The target is a YecA family protein from Vibrio.

Target sequence: MLMVKFDPKIITKETLHKCGLSELSTLQIERQVESTELRCLENVHKYISVNGGDVQFGWILTLIGNVIMQLTAHAVVKRDDGSLLCVSLNDNRNGKIHFSVDDSIANSIKNGHLPSRYVALVDDQNLVSYVKLMQEQDKLRLEGHTLSSDHLLQIQEQYPRLLAIAKSHTKRNDSCFCGSGLKRKKCCG

Starting binder: MKRLFITVTMSVDEDDKAHYSLKSRSKGELSEELKELIKELERLAEKGEKPSKVIEVAMKINEAMQ

A model of the two together, with the target as the first chain:
């Protein structure tokens, strides 16, 4: 399965509302020498034991083809000044990382897994089908199940259609559906 | 059937420089074509290549996984 995501530069209030969210913060990133993105809660606890602060749960917001918002549950450090620090993300993600606080995520952790959510941003039936496949993948992962090869192939086979849908909803002078912040005509065409 | 999982996360900083995070896992032997395309994707990502070129290689990987 191949997936290309991007950290959007700007998330409008309308888009945030479509995701069922109300507030955004921006993460600060400080890579820890032996941290991994898969162990964000462990990384946070290790950081806090030395440096202080509190655990803060929330959603990282990334776009898939500019038509799906992926909400990835994540744990970060809340410093005493209220700033939010990610100690798990790779340094190669130096762009703006949007984060929406949600303490209820703590109740959704299963088998050491944090949930993901997928929200269609435009009305398209092929997009709805893709979101359903992704949401079922996450449900099975969170429950500790292994996805079948057929399920993963279905997701992979829909990805070119997703990009075509994203392109059809982006005018040539709009920000590109890949999330570069460049005009579509100057980026992915 | 080969199982290949690749996630590319892209961001663009204030100077319009692209940054990439790649995660990959595979089961079974990959074709030489897939191996070369993955190496090319990694090279483009490390150099901070523009997103349109990275997506071109990603789409070739997607075709080669068919």
């Amino acid at each position: 399965m191949l997936m290309v995501k991007f950290d959007p530069k700007i998330i409008t209030k309308e888009t945030l509302h479509k995701c069922g969210l109300s507030e955004l913060s921006t993460l600060q990133i400080e890579r820890q020498v032996e941290s991994t993105e898969l162990r964000c809660l462990e990384n946070v606890h290790k950081y806090i034991s030395v440096n202080g602060g509190d655990v803060q749960f929330g959603w990282i917001l990334t776009l898939i083809g500019n038509v799906i918002m992926q909400l990835t549950a994540h744990a970060v450090v809340k410093r005493d000044d209220g700033s939010l620090l990610c100690v798990s993300l790779n340094d190669n993600r130096n762009g703006k990382i949007h984060f929406s606080v949600d303490d209820s995520i703590a109740n959704s952790i299963k088998n050491g897994h944090l949930p993901s959510r997928y929200v269609a941003l435009v009305d398209d039936q092929n997009l709805v089908s893709y979101v359903k496949l992704m949401q079922e993948q996450d449900k099975l992962r969170l429950e500790g199940h292994t996805l079948s090869s057929d399920h993963l192939l279905q997701i992979q086979e829909q990805y070119p259609r997703l990009l075509a849908i994203a392109k059809s909803h982006t005018k040539r002078n709009d920000s590109c559906f890949c999330g570069s912040g460049l005009k579509r005509k100057k980026c992915c065409g | 059937m080969k199982r290949l999982f690749i996630t590319v996360t892209m961001s663009v900083d204030e100077d319009d420089k692209a940054h990439y995070s790649l995660k990959s896992r595979s089961k079974g032997e990959l074709s030489e074509e897939l191996k070369e395309l993955i190496k090319e994707l990694e090279r483009l990502a490390e150099k901070g290549e523009k997103p349109s070129k990275v997506i071109e290689v990603a789409m070739k990987i997607n075709e080669a996984m068919q």

All structures and binding outcomes here are computed from models, not measured.

## Step 1

Q: What do T9S in the binder's first strand and N62A in its second helix do?

A: Together they are predicted to improve binding, and both enter the baseline, the best design so far. Ser9 keeps Thr9's contact with target Arg93. Asn62 only grazed the target, whereas Ala62 rests on target Pro160, whose nonpolar ring may prefer a methyl group to an amide. Neither replacement can be credited alone.

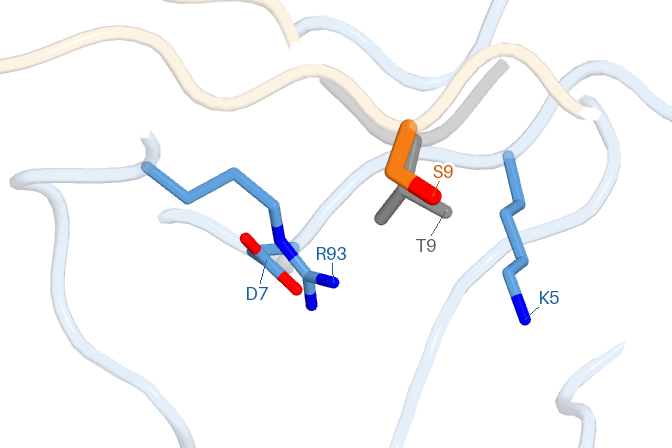
T9S near target Lys5, Asp7 and Arg93, with the old side chain gray, the new one orange and target residues blue. The close-ups each come from a single predicted structure, whose polar contacts are dashed; the text goes by what most predictions agree on, which may be fewer bonds.

## Step 2

Q: How do V8I and V12Y, both in the first strand, fare?

A: They are computed to be strongly unfavorable. Ile8 preserves the backbone hydrogen bonds to target Met3 and Lys5. Tyr12 adds hydrogen bonds to the backbone of target Gly179 and Ser180 but gives up valine's contact with target Leu182. The extra bulk may fit poorly despite the new bonds.

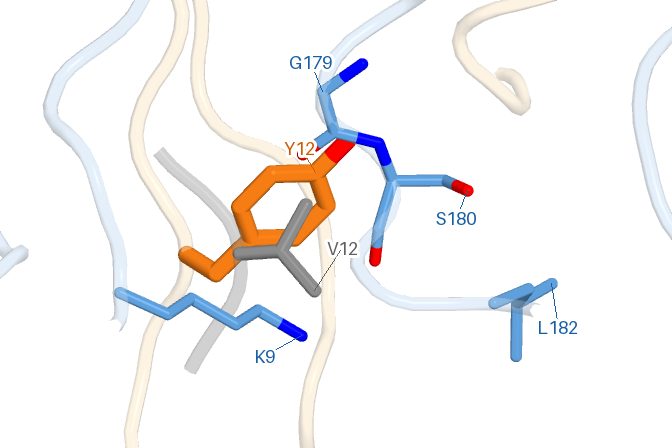
V12Y beside target Lys9, Gly179, Ser180 and Leu182.

## Step 3

Q: What follows from L4V in the first strand and M65L in the second helix?

A: The pair is predicted to be neutral, so the baseline stays. Binder position 4 bonds to target Met1 through its backbone, which valine can do as well as leucine. Leu65 retains methionine's contact with target Gln156, though not with Met1.

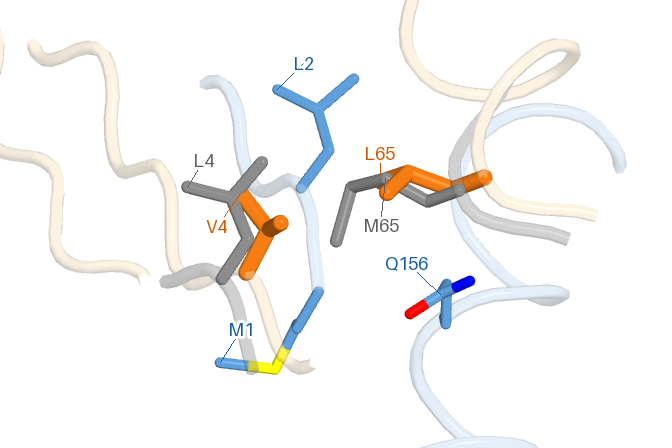
M65L and L4V with target Met1, Leu2 and Gln156.

## Step 4

Q: What if the first strand takes V8Y and V12Q?

A: This is predicted to impair binding severely. No reliable bound arrangement emerges, so the new contacts are unknown. In the baseline, binder Val8 lies against target Val4 where the two strands pair, and a tyrosine ring may be too large there.

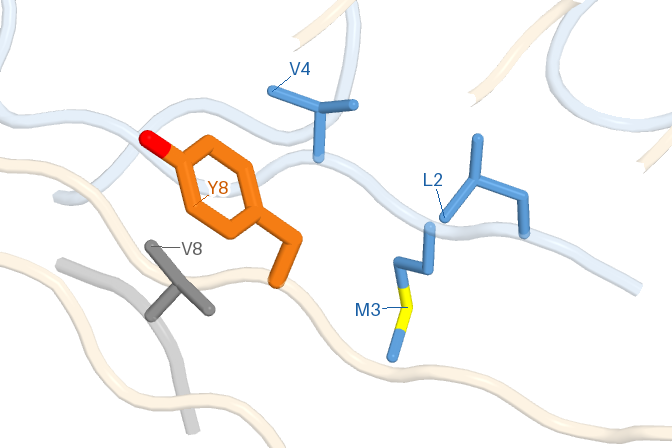
V8Y near target Leu2, Met3 and Val4.

## Step 5

Q: How does L4Q combine with A58E in the second helix?

A: The combination is predicted to be highly deleterious. Gln4 keeps the backbone bond to target Met1. Glu58 presses against target Leu2 and Val4, which alanine only brushed, and hydrogen-bonds to target Tyr159. Placing a charge among these nonpolar groups may cost more than the bond repays.

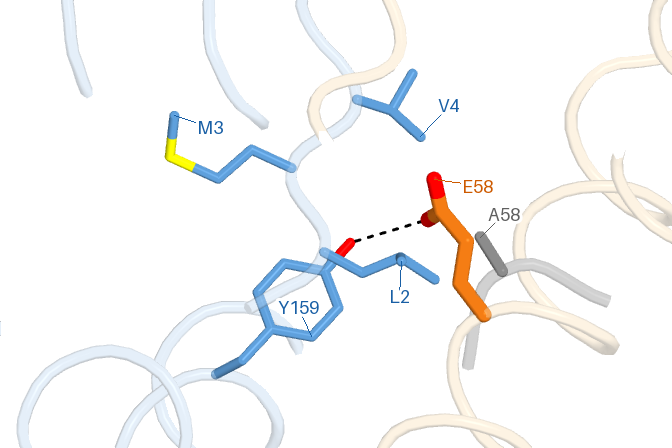
A58E with target Leu2, Met3, Val4 and Tyr159.

## Step 6

Q: What is the effect of R3Y in the first strand and K23Y in the second?

A: It is computed to be unfavorable. Tyr3 meets target Leu152 as arginine did, and binder position 23 has no lasting contact before or after. The cost may be indirect, since binder Ser9 loses target Arg93 and binder Ser11 loses target Asp7 and Gly95.

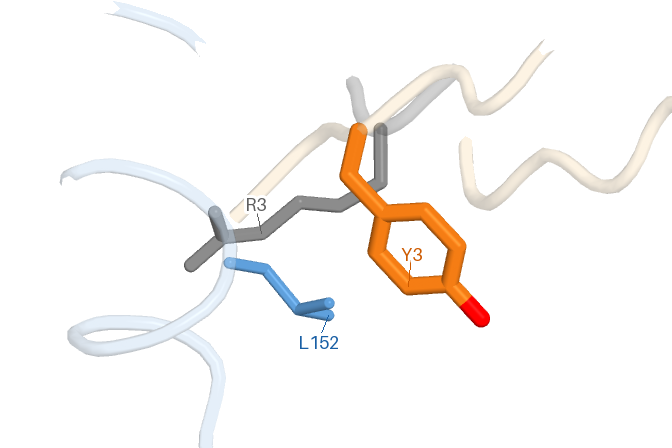
R3Y near target Leu152, with the old binder laid onto the new pose.

## Step 7

Q: What happens with L4S and, in the second strand, D16T?

A: Binding is predicted to be greatly impaired, and the binder cannot be placed with confidence. The baseline's Asp16 forms a salt bridge with target Lys9, which uncharged threonine cannot supply. Serine also favors strands less than leucine does, so either replacement could contribute.

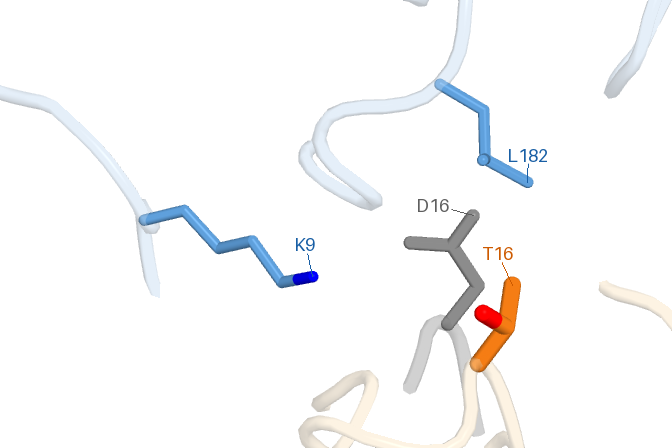
D16T beside target Lys9 and Leu182.

## Step 8

Q: How do S11N in the first strand and H19L in the second compare with the baseline?

A: They are predicted to be deleterious. Ser11 touched target Asp7 and bonded to the backbone of target Gly95, while Asn11 bonds to target Asn92 instead. Leu19 leans on target Arg93, which histidine only skimmed. These gains may not offset the losses, which include binder Val12 and Pro51 parting from target Ser180.

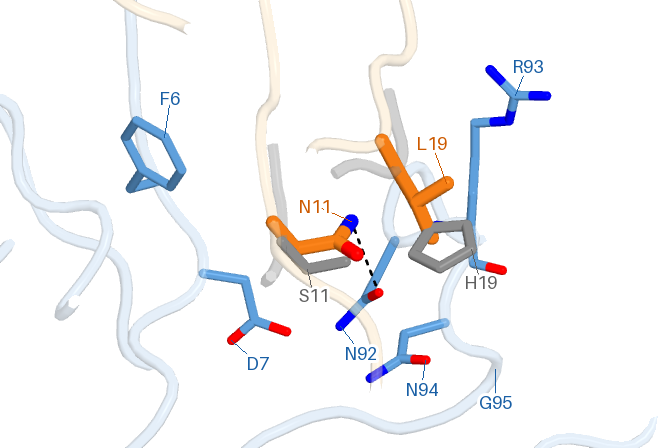
S11N and H19L among target Phe6, Asp7, Asn92, Arg93, Asn94 and Gly95.

## Step 9

Q: What do I55T and A62S do in the second helix?

A: They are computed to be very unfavorable. The binder shifts: Thr55 reaches target Phe177 and Cys188 and keeps Cys178, but lacks isoleucine's contact with target Val4. Ser62 hardly reaches target Pro160. Both replacements put hydroxyls on largely nonpolar surfaces, a plausible source of the penalty.

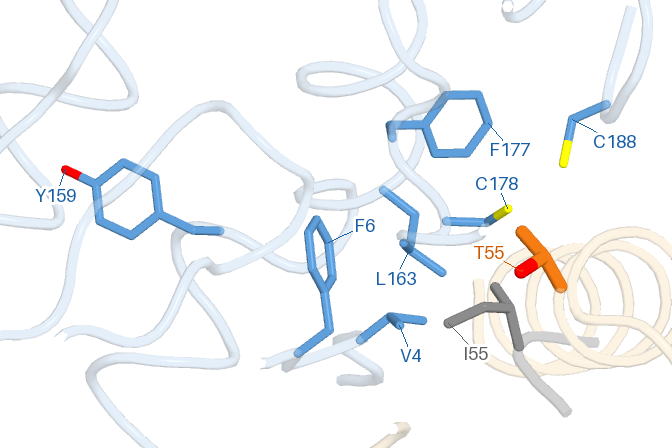
I55T amid target Val4, Phe6, Tyr159, Leu163, Phe177, Cys178 and Cys188.

## Step 10

Q: What results from pairing R3G with V8Y?

A: The pair is predicted to impair binding sharply, and no dependable complex is modelled. Glycine removes the side chain that touched target Leu152 and may loosen the strand. Both designs carrying V8Y fare alike, which suggests crowding near target Val4 without isolating the cause.

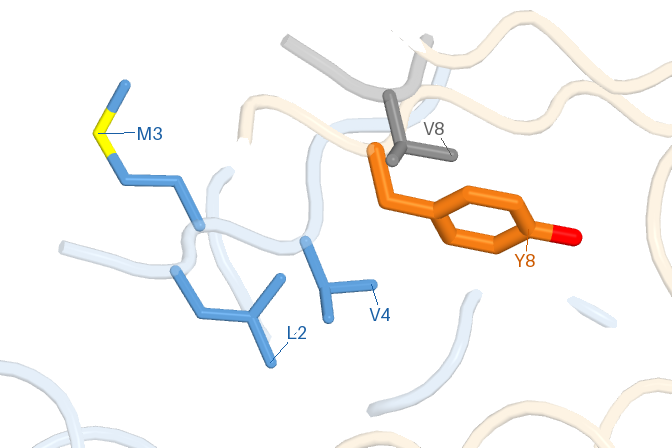
V8Y alongside target Leu2, Met3 and Val4.

## Step 11

Q: How does the design respond to L4V and M10V in the first strand?

A: They are predicted to be strongly beneficial, and both join the baseline. Binder Val4 keeps its backbone bond to target Met1. Like methionine, Val10 bonds to the backbone of target Lys5 and Asp7 and sits against Phe6. Nearby, binder Thr7 gains contact with target Lys5, binder Ser11 bonds to target Asp7, and binder Val12 reaches target Phe6.

Beta-branched valine favors strands and may steady the pairing. The neutral result with L4V in step 3 points toward M10V, although it is never tested alone.

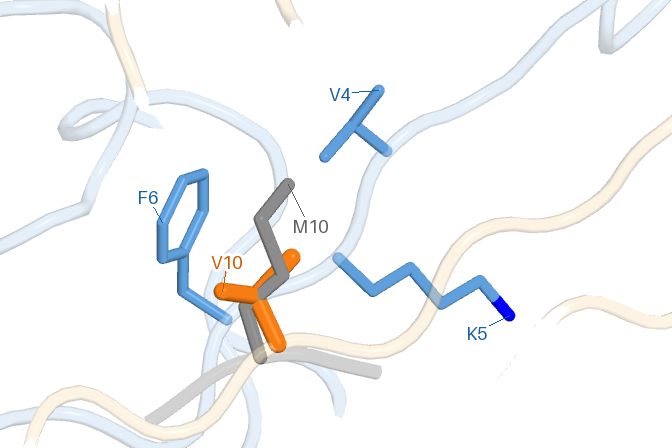
M10V beside target Val4, Lys5 and Phe6.

## Step 12

Q: What do K2P in the opening loop and F5Y in the first strand change?

A: Predicted binding is essentially unchanged, and neither is kept. Binder position 2 makes no consistent contact as lysine or proline. The ring at position 5 trades target Leu152 for target Met1, perhaps an even exchange of nonpolar partners.

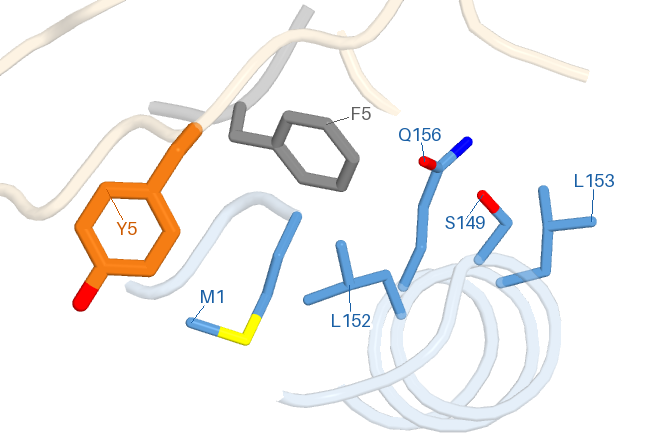
F5Y with target Met1, Ser149, Leu152, Leu153 and Gln156.

## Step 13

Q: What if F5Y comes with M65L?

A: This is also predicted to be neutral, and the baseline stands. Tyr5 again moves from target Leu152 to Met1. Leu65 meets target Gln156, whereas Met65 only brushed target Met1. Both binder positions seem to tolerate conservative replacements.

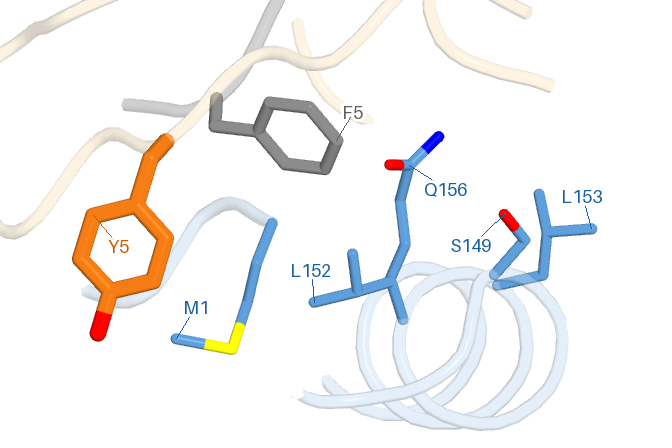
F5Y near target Met1, Ser149, Leu152, Leu153 and Gln156.

## Step 14

Q: How does F5Y fare with S52H in the second helix?

A: The pair is computed to be markedly unfavorable. Tyr5 stays on target Leu152. His52 still touches target Cys187 and Cys188 but lacks serine's hydrogen bond to the Cys187 backbone, and binder Asp13 loses its backbone bond to target Lys9. These missing bonds may underlie the decline.

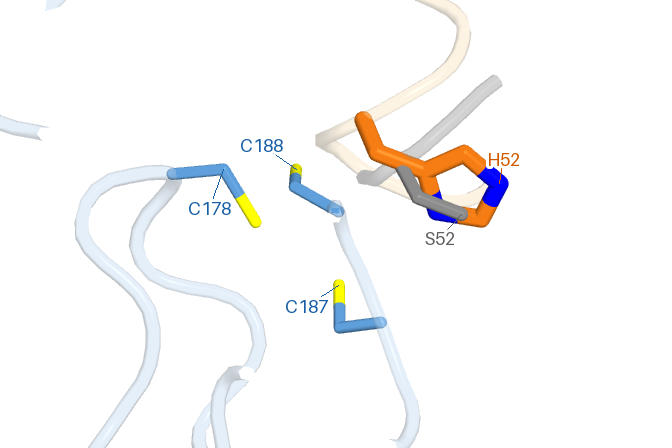
S52H beside target Cys178, Cys187 and Cys188.

## Step 15

Q: What comes of R3V and A58V?

A: They are computed to make little difference and are not retained. Val3, like arginine, only grazes target Leu153. Val58 extends alanine's contact with target Leu2 to target Val4 and Tyr159, while binder Thr7 loses target Lys5. More contact at one position need not improve predicted binding.

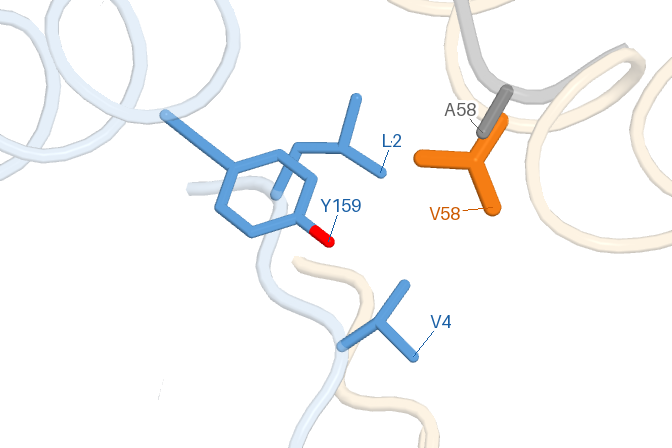
A58V with target Leu2, Val4 and Tyr159.

## Step 16

Q: What happens when S52H accompanies S24L in the second strand?

A: The result is predicted to be neutral, leaving the baseline in place. Binder position 24 has no stable target contact either way. Here His52 keeps serine's bond to the backbone of target Cys187. Histidine can thus be tolerated, and the contrast with step 14 suggests that the bond may matter more than which residue supplies it.

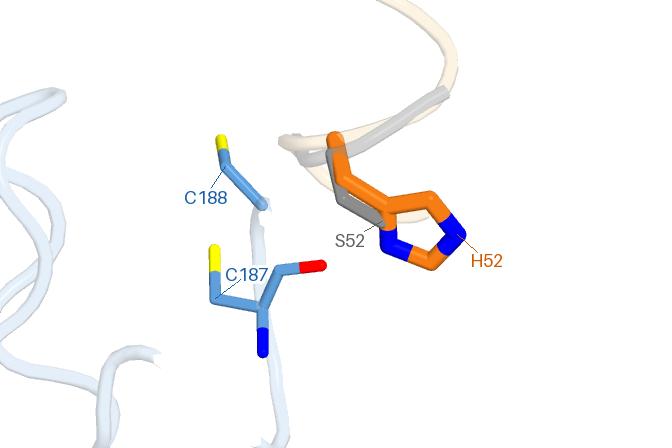
S52H near target Cys187 and Cys188.

## The resulting design

The best design carries L4V, T9S, M10V and N62A, and is predicted to bind far better than the starting binder.

Final sequence: MKRVFITVSVSVDEDDKAHYSLKSRSKGELSEELKELIKELERLAEKGEKPSKVIEVAMKIAEAMQ

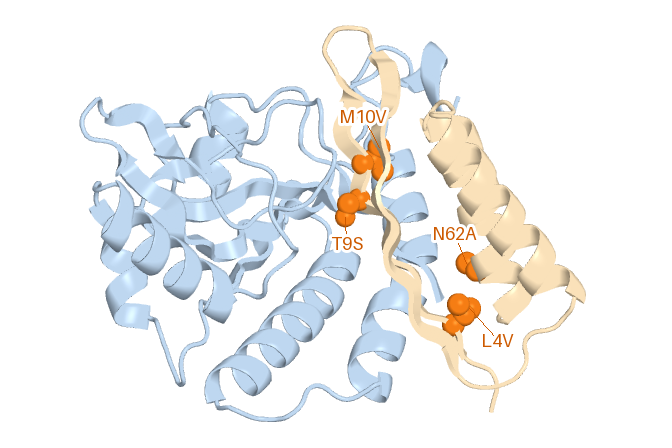
The whole final complex, with the target pale blue, the binder pale orange and side chains that differ from the start as orange spheres.

## What this target wants

The predictions favor a binder strand whose positions 4, 6, 8 and 10 pair with the target backbone from Met1 to Asp7. Compact, beta-branched side chains suit it, with binder Ile6, Val8 and Val10 covering target Leu2, Val4 and Phe6. Further along, the favored design has Ser11 bonding to target Asp7, Val12 against target Phe6 and Leu182, and acidic Asp16 opposite target Lys9.

On the second helix, the predictions favor nonpolar residues: binder Pro51, Ile55, Ala58 and Met59, which cover target residues including Leu2, Val4, Phe6, Pro160 and Cys178. Binder position 52 appears best served by a hydrogen-bond partner for the backbone of target Cys187.

They argue against tyrosine at binder positions 8 and 12, polar or charged groups at 4, 55 and 58, and removal of the charge at 16. Because every replacement comes with a partner, each of these preferences is an inference.